# Mutating a nanobody against a bacterial HAD family hydrolase

The target is a HAD family hydrolase from bacteria: MIRALIFDFDGLILETEEPIYRSWKEVYEARGVALPFELWVKTVGSSNQAFHPQRYLEQRLGAPLPQDVLDRRIARRVELVLAEPLMPGVADLAEAARAQGMKVGVASSSSRDWVRGHLERLGIVDLIDCLRTRDDVEHVKPDPDLYLASLDCLGVAAGEAVAIEDSPNGITAAKSAGLRCVVVPNSITAGLDLSQADLRLTSLADVTLPQLLERLGQTK

The starting nanobody, numbered sequentially along its chain: EVQLVESGGGLVQAGGSLRLSCAASGFTFSSSDMYWYRQAPGKQRVVVASILPGGITTYSNSVKGRFTISRDNAKNTVYLQMNSLKPEDTAVYYCARVNASDDDLSLHWGQGTQVTVSS

Computed backbone of the complex, before any changes:
């Protein structure tokens, strides 16, 4: 019997990756260099060590970027994230779960101050029974630590919880902790290998909680 | 502990003015990005204005020309001067602090101050 939902944050509750891309795209274009979204998606998905947007641009320009440009780029990333709304379906699903006595958690590789600040901005912080972040564990995703810490905080067994994720690292973390995992890809992750997830949805807005549990009930 | 304490809210008639203050503590104020947000009943918090450490300001289109954000680094205080107030400006106004460094992103909120603009 499923007794808890544990949500990822980045790319699931809030779109946080596209703002990073856009903030860099603006710096590139100001200097006459293209940064197509398709290149960004492929590069981010292929190797963490292979692409560094600052180093790549500096190599193309033959000169380092000024520090004030780098500072403004980070500020712009933050500005863009702050303009992003709550992802569709998240609040409805969390509210429905709580209405039937289920627990709701958030497990995030980002810092507590960042995640909680956005949960407050988005008006959903009171729906969250337990928040576990980078500050709470030694190793973030793909290690299972965040999900194990969330299960402990919520007081549920791994077989009683469902993780809702957007990324391969998040799926790996959830499955390694023994949870069933629903994946809801975004524009960054849609083309990656998400096959370890137990269920794939296009959007959380496309399913009610009873429908979700029914589809997962093939495993009970 | 980061603390942000807003003051200066109240009831004002349309066309009037208010000045909001946010007293900050628990972080290096002079290096932080400071924001004013507002939240109308039943809506999410939305940005009103921002001011960066170097004094660069931005404003939402709905308040540009009427509101002015400023900061006093010696007093660890950010201000929002609100002129030509309209009923649609009615909201709870929140001060926010963002630390936008590569290795330490954070977002903190104050408790908010109510602004009510009567027609």
């Amino acid at each position: 019997m499923i007794r808890a939902l544990i949500f990822d944050f980045d790319g699931l509750i809030l779109e946080t990756e596209e703002p990073i891309y856009r903030s860099w795209k603006e710096v590139y274009e100001a200097r006459g260099v293209a940064l197509p979204f398709e290149l960004w998606v492929k590069t981010v998905g292929s190797s963490n060590q292979a692409f560094h947007p600052q180093r790549y641009l500096e190599q193309r320009l033959g000169a380092p970027l000024p520090q004030d440009v780098l500072d403004r780029r980070i500020a712009r990333r933050v500005e863009l994230v702050l303009a992003e709304p709550l992802m569709p379906g998240v609040a409805d699903l969390a509210e429905a779960a709580r209405a039937q006595g289920m627990k709701v958690g958030v497990a995030s590789s980002s810092s507590r101050d960042w995640v909680r600040g956005h949960l407050e901005r988005l008006g959903i912080v009171d729906l969250i029974d337990c928040l576990r972040t980078r500050d709470d564990v030694e190793h973030v995703k793909p290690d299972p630590d965040l999900y194990l810490a969330s299960l402990d905080c919520l007081g549920v067994a791994a077989g009683e919880a469902v993780a809702i994720e957007d990324s391969p690292n998040g799926i790996t973390a959830a499955k390694s902790a023994g949870l069933r995992c629903v994946v809801v890809p975004n524009s960054i992750t849609a083309g990656l290998d998400l096959s370890q997830a137990d269920l794939r949805l296009t959007s959380l807005a496309d399913v009610t909680l009873p429908q979700l549990l029914e589809r997962l009930g093939q495993t009970k | 502990e980061v603390q942000l304490v807003e003051s200066g809210g109240g009831l004002v008639q349309a066309g009037g003015s208010l000045r909001l203050s946010c007293a900050a503590s628990g972080f290096t104020f002079s290096s932080s990005d400071m924001y004013w947000y507002r939240q109308a009943p039943g809506k999410q918090r939305v940005v009103v204005a921002s001011i960066l450490p170097g004094g660069i300001t931005t404003y939402s289109n709905s308040v540009k020309g009427r509101f002015t954000i400023s900061r006093d680094n010696a007093k660890n205080t950010v201000y929002l001067q609100m002129n030509s107030l309209k009923p649609e400006d009615t909201a709870v106004y929140y001060c926010a602090r963002v630390n936008a460094s590569d290795d330490d992103l954070s977002l903190h909120w104050g408790q908010g101050t109510q602004v009510t603009v009567s027609s």

Every structure and outcome here comes from a computer prediction of the interface, with nothing measured.

## 1. What do L to Q at position 105 and L to P at position 107 do?

Computed binding goes down sharply. In the starting CDR3 loop, L105 rests against target R77 and W114, and L107 against target W114, G117 and H118. The mutant cannot be placed reliably, perhaps because it loses hydrophobic surface while proline constrains the backbone.

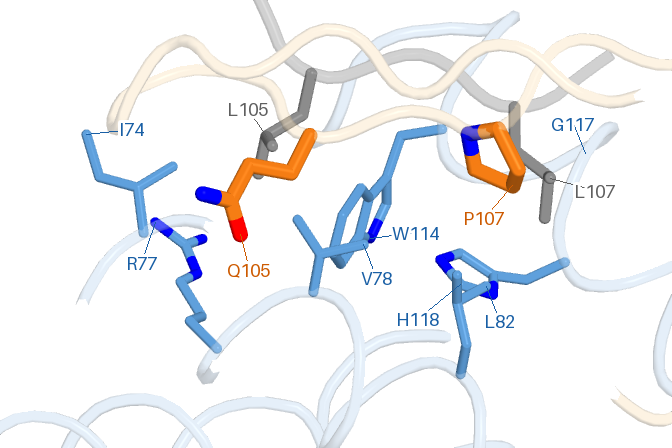
L to Q at position 105 and L to P at position 107 near target R77 and W114, with old side chains gray, new ones orange and target residues blue. Only one of the repeated predictions is pictured each time, with dashes for its possible hydrogen bonds; the text follows the consensus of the predictions, so the two can differ.

## 2. How about Y to I at position 35 and S to G at position 101?

The modelled interface deteriorates. Y35 in CDR1 leans on target L82, which the shorter isoleucine hardly reaches. CDR3 position 101 only grazes target I74 either way, so the missing ring is the likelier cause.

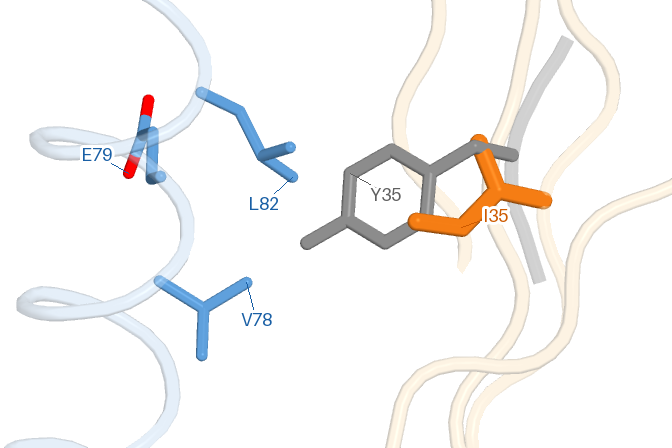
Y to I at position 35, beside target V78, E79 and L82.

## 3. What follows from L to I at position 52 and P to K at position 53?

The pair is predicted to stabilize the complex, and this mutant becomes the incumbent, the design to beat. Neither CDR2 position engaged the target consistently before. I52 still does not, but the positive K53 forms a salt bridge with target D71, a plausible source of the gain.

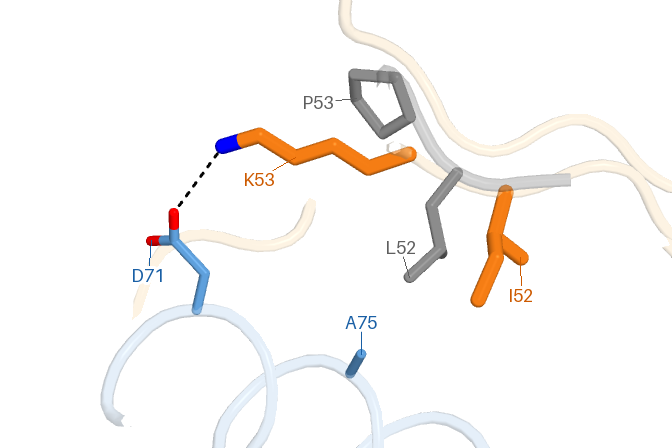
L to I at position 52 and P to K at position 53, near target D71 and A75.

## 4. And I to L at position 52 with D to E at position 102?

Computed binding goes up, so the incumbent now carries K53, E102 and the original L52. In CDR3, D102 paired with target R73 and made a backbone hydrogen bond to target R77. Glutamate, one carbon longer, forms salt bridges with both arginines while staying against target I74. That reach probably explains the gain, since position 52 remains unengaged.

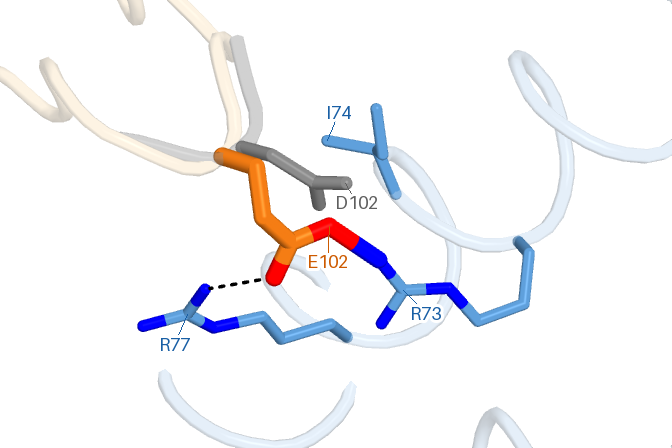
D to E at position 102, with target R73, I74 and R77.

## 5. What comes of A to F at position 100 and E to Q at position 102?

The modelled interface deteriorates badly. F100 in CDR3 settles against target I74 and A75, where alanine offered little contact. Glutamine has glutamate's length without its charge, and the loss of the bridges to target R73 and R77 may outweigh the new packing.

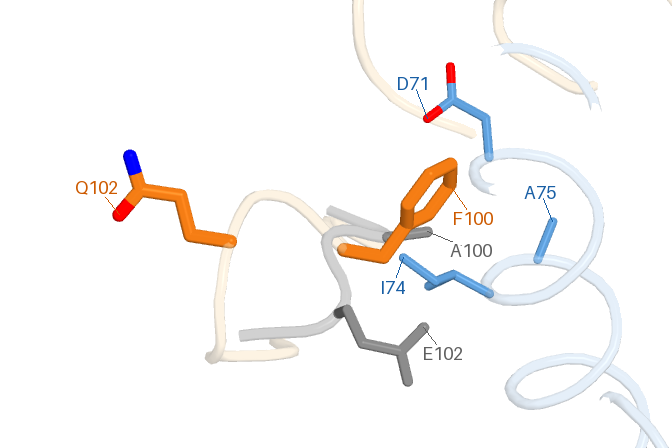
E to Q at position 102 and A to F at position 100 near target D71, I74 and A75, with the old binder overlaid on the new pose.

## 6. How do D to G at position 103 and L to I at position 105 fare?

They are predicted to destabilize the complex greatly. I105 keeps target W114 and adds R77 and V78, but loses the backbone hydrogen bond to target S111. Position 103 stays marginal to target R134. Isoleucine's branching near the backbone, or glycine's flexibility, may disturb CDR3.

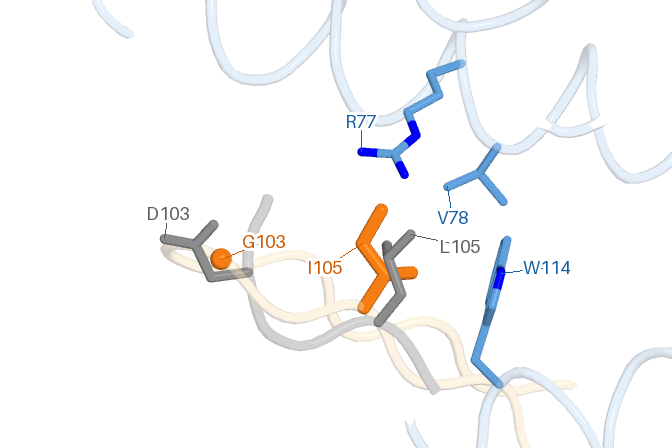
L to I at position 105 and D to G at position 103, with target R77, V78 and W114.

## 7. What about D to S at position 103 and H to L at position 108?

Computed binding holds roughly steady, and the incumbent stays. In CDR3, L108 lies against target D113 as histidine did, but without the hydrogen bond, which therefore looks dispensable. Position 103 still only brushes target R134.

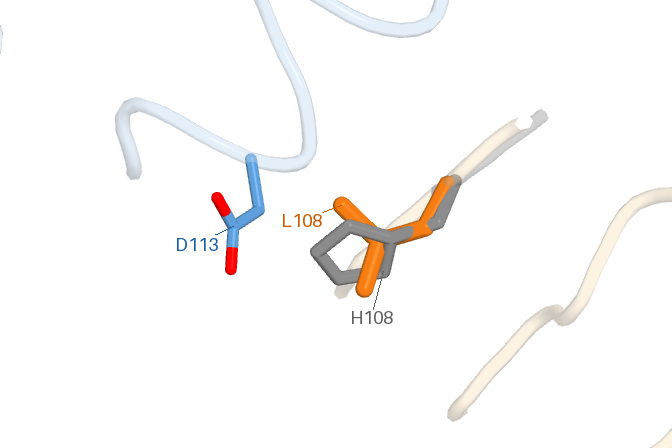
H to L at position 108, beside target D113.

## 8. Where do S to T at position 101 and L to A at position 105 lead?

The modelled interface is about as good as before, and neither mutation is kept. A105 preserves the backbone bond to target S111 and contact with W114, suggesting that leucine's bulk is optional. T101 skims target I74 and R77. Binder E102 loses its bridge to target R77, while binder D104 gains one to target R134, possibly compensating.

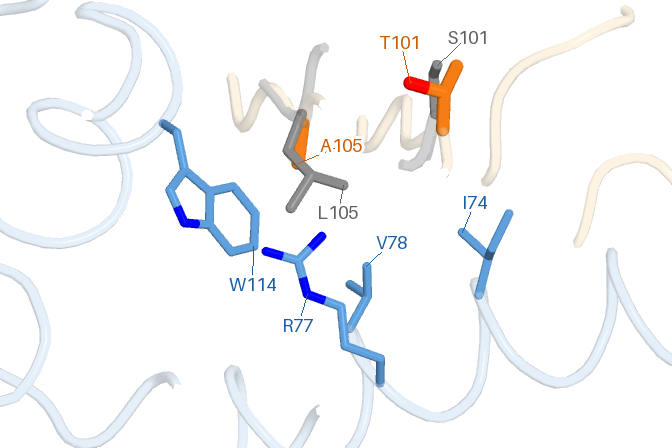
L to A at position 105 and S to T at position 101, near target I74, R77 and W114.

## 9. What happens with Y to V at position 35 and E to L at position 102?

Computed binding goes down steeply. The small V35 lets go of target L82, and the uncharged L102 cannot pair with target R73 and R77. Binder V47 now meets L82 and binder T58 bonds to target E79, apparently without making up the difference.

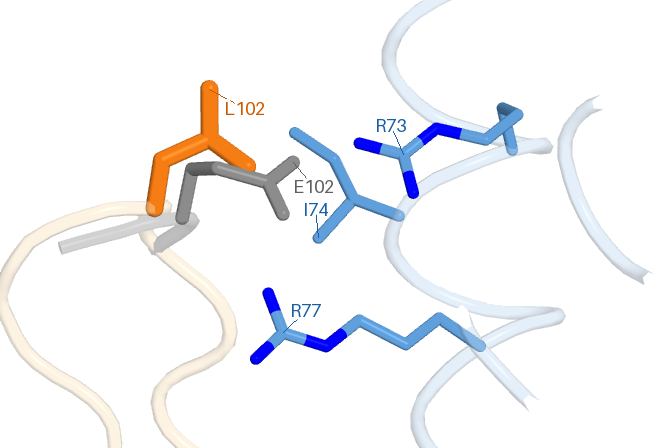
E to L at position 102, with target R73, I74 and R77.

## 10. How about V to T at position 98 and L to F at position 105?

A large destabilization is predicted. T98 in CDR3 retains contact with target V78, while F105 spreads onto target I74, R77 and V78. Binder K53 regains a bridge to target D71 that the incumbent lacks. However, binder Y35 loses target L82 and binder W109 loses target E120, so the bulky ring may shift the fit. Threonine's polarity could also cost something.

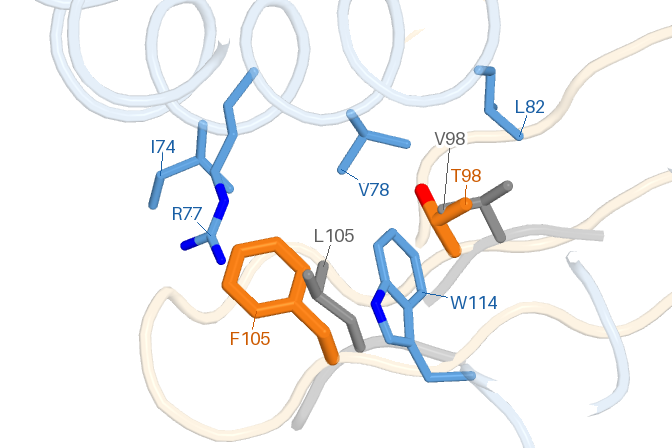
L to F at position 105 and V to T at position 98, near target V78, L82 and W114.

## 11. What do I to W at position 56 and L to H at position 107 bring?

The modelled interface deteriorates severely, and no dependable binding arrangement emerges. I56 in CDR2 had no lasting contact, whereas L107 nestled against target W114, G117 and H118. Polar histidine may suit that patch poorly, though the large tryptophan could contribute.

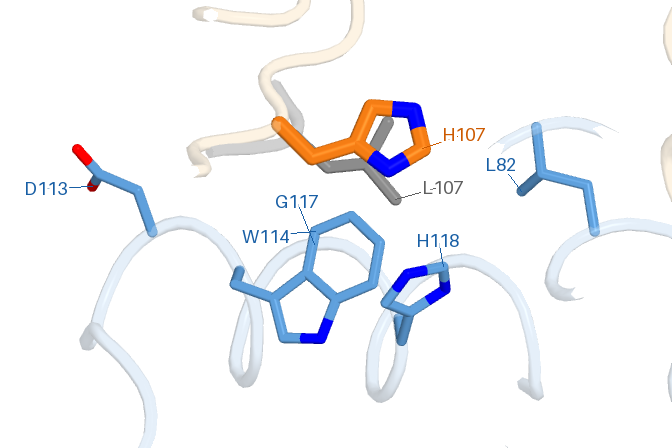
L to H at position 107, by target W114, G117 and H118.

## 12. And G to D at position 54 with I to D at position 56?

The modelled interface improves, and both mutations join the incumbent. These previously unengaged CDR2 positions now form salt bridges with target R72, and D56 also lies against it. Negative charge seems to suit this arginine, though neither aspartate is tested alone.

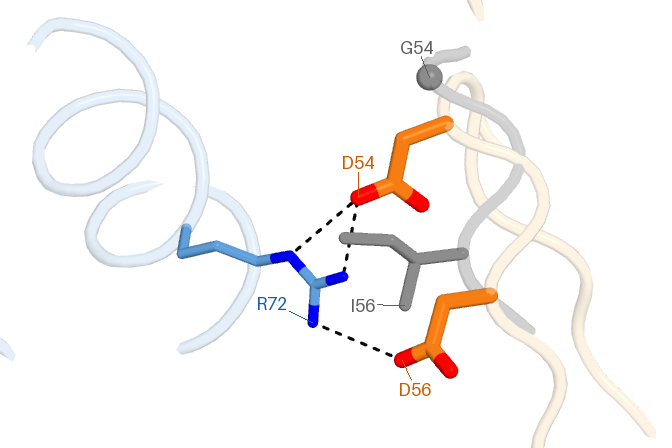
G to D at position 54 and I to D at position 56, with target R72.

## 13. What follows from Y to E at position 35 and E to V at position 102?

Computed binding goes far down. The mutant's placement is too uncertain to read new contacts. Chemically, it puts a charge where tyrosine met the target's hydrophobic L82, and removes the charge that paired with target R73 and R77.

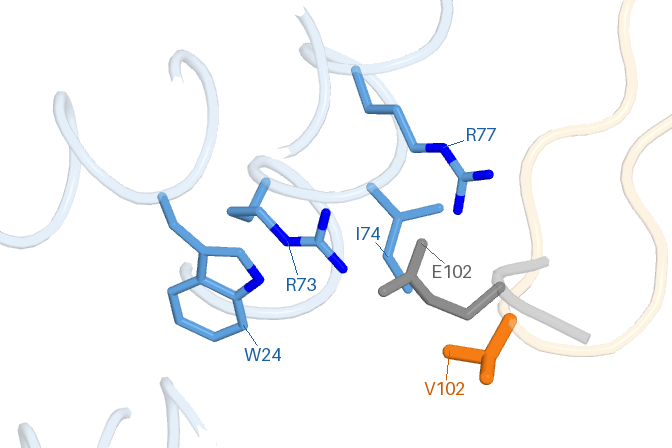
E to V at position 102, near target R73, I74 and R77.

## 14. How do L to D at position 52 and S to M at position 106 fare?

This mutant is predicted to destabilize the complex. M106 in CDR3 sits more fully against target D113 than serine did, while D52 gives up a faint contact with target A75. Binder D56 loses target R72, perhaps because another nearby acid unsettles CDR2.

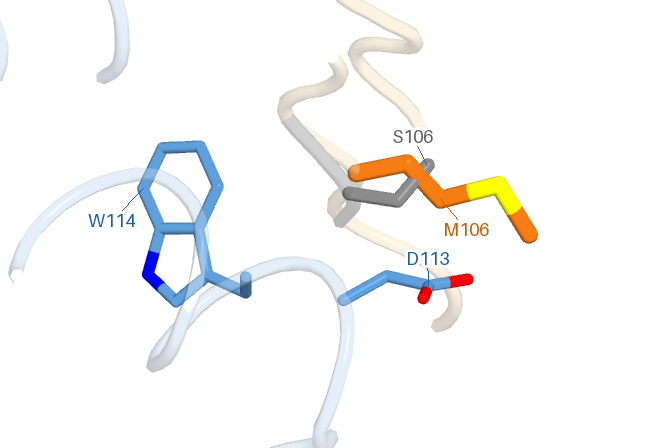
S to M at position 106, beside target D113 and W114.

## 15. What comes of D to S at position 103 and L to I at position 107?

Computed binding goes down. I107 keeps leucine's partners and adds a backbone bond to target D113, while S103 drifts from target R134. Elsewhere, binder V98 loses target V78 and binder E102 loses its bridge to target R77. Since mutant 7 tolerates S103, isoleucine's shape is the stronger suspect.

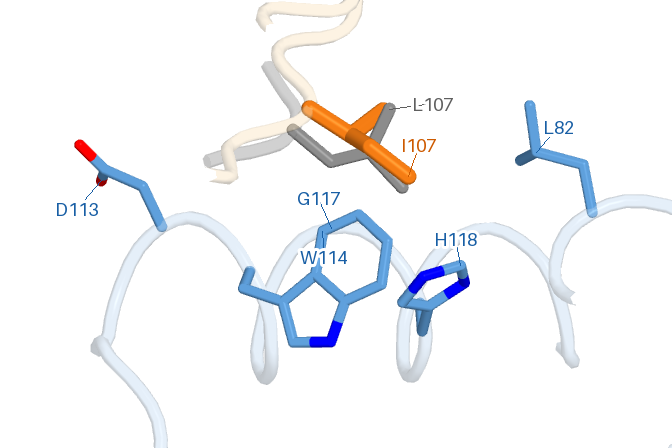
L to I at position 107, with target D113, W114, G117 and H118.

## 16. What about E to G at position 102 with L to I at position 107?

The modelled interface deteriorates greatly. I107 again holds target W114, G117 and H118, but glycine gives up target R73, I74 and R77, and binder Y37 leaves target R121. The steeper fall than in mutant 15 points to the missing glutamate.

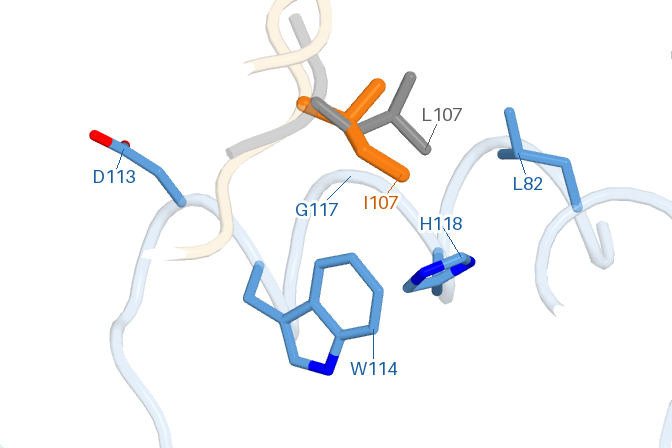
L to I at position 107, near target L82, W114 and H118.

## 17. What happens with Y to F at position 35 and L to F at position 105?

Together they are predicted to destabilize the complex. F35 maintains contact with target L82, and F105 again extends onto target I74, R77 and V78, but binder D56 loses target R72. As in mutant 10, extra bulk at 105 may cost contacts elsewhere, though tyrosine's lost hydroxyl could matter too.

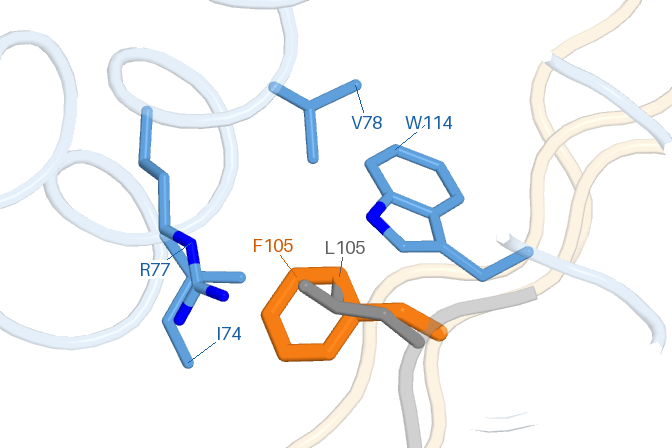
L to F at position 105, with target I74, R77, V78 and W114.

## The final design and what the target wants

Mutant 12 is the overall best, carrying K53, D54, D56 and E102. Its interface is confidently modelled, and its computed binding is far above that of the start.

Its sequence: EVQLVESGGGLVQAGGSLRLSCAASGFTFSSSDMYWYRQAPGKQRVVVASILKDGDTTYSNSVKGRFTISRDNAKNTVYLQMNSLKPEDTAVYYCARVNASEDDLSLHWGQGTQVTVSS

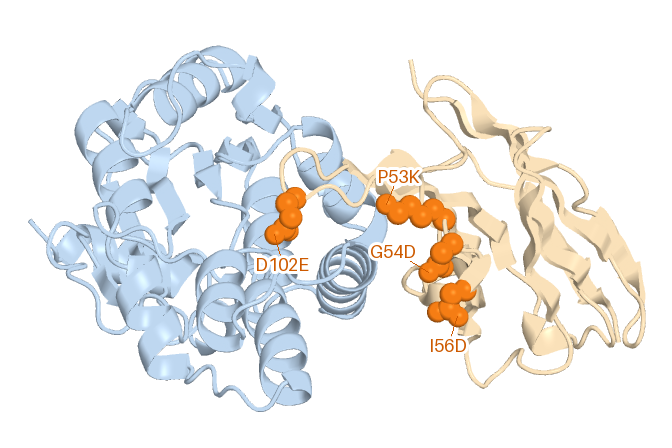
The final complex, with the target pale blue, the binder pale orange and side chains that differ from the start as orange spheres.

The predictions favor acidic side chains facing the target's helical arginines: glutamate at 102 for R73 and R77, and aspartates at 54 and 56 for R72. Binder K53 arrives with a gain, but its salt bridge is absent from the final model.

They also favor keeping the binder's hydrophobic contacts: Y35 on target L82, V98 on target V78, and L107 on target W114, G117 and H118. Framework residues Y37 and W109, never mutated, rest against target R121. Binder position 105 appears to accept leucine or alanine, with the backbone bond to target S111 intact, and position 108 accepts histidine or leucine.

The mutations come in pairs, so blame is inferred, but the predictions disfavor removing the charge at 102, replacing Y35 or L107, and putting glutamine, isoleucine or phenylalanine at 105.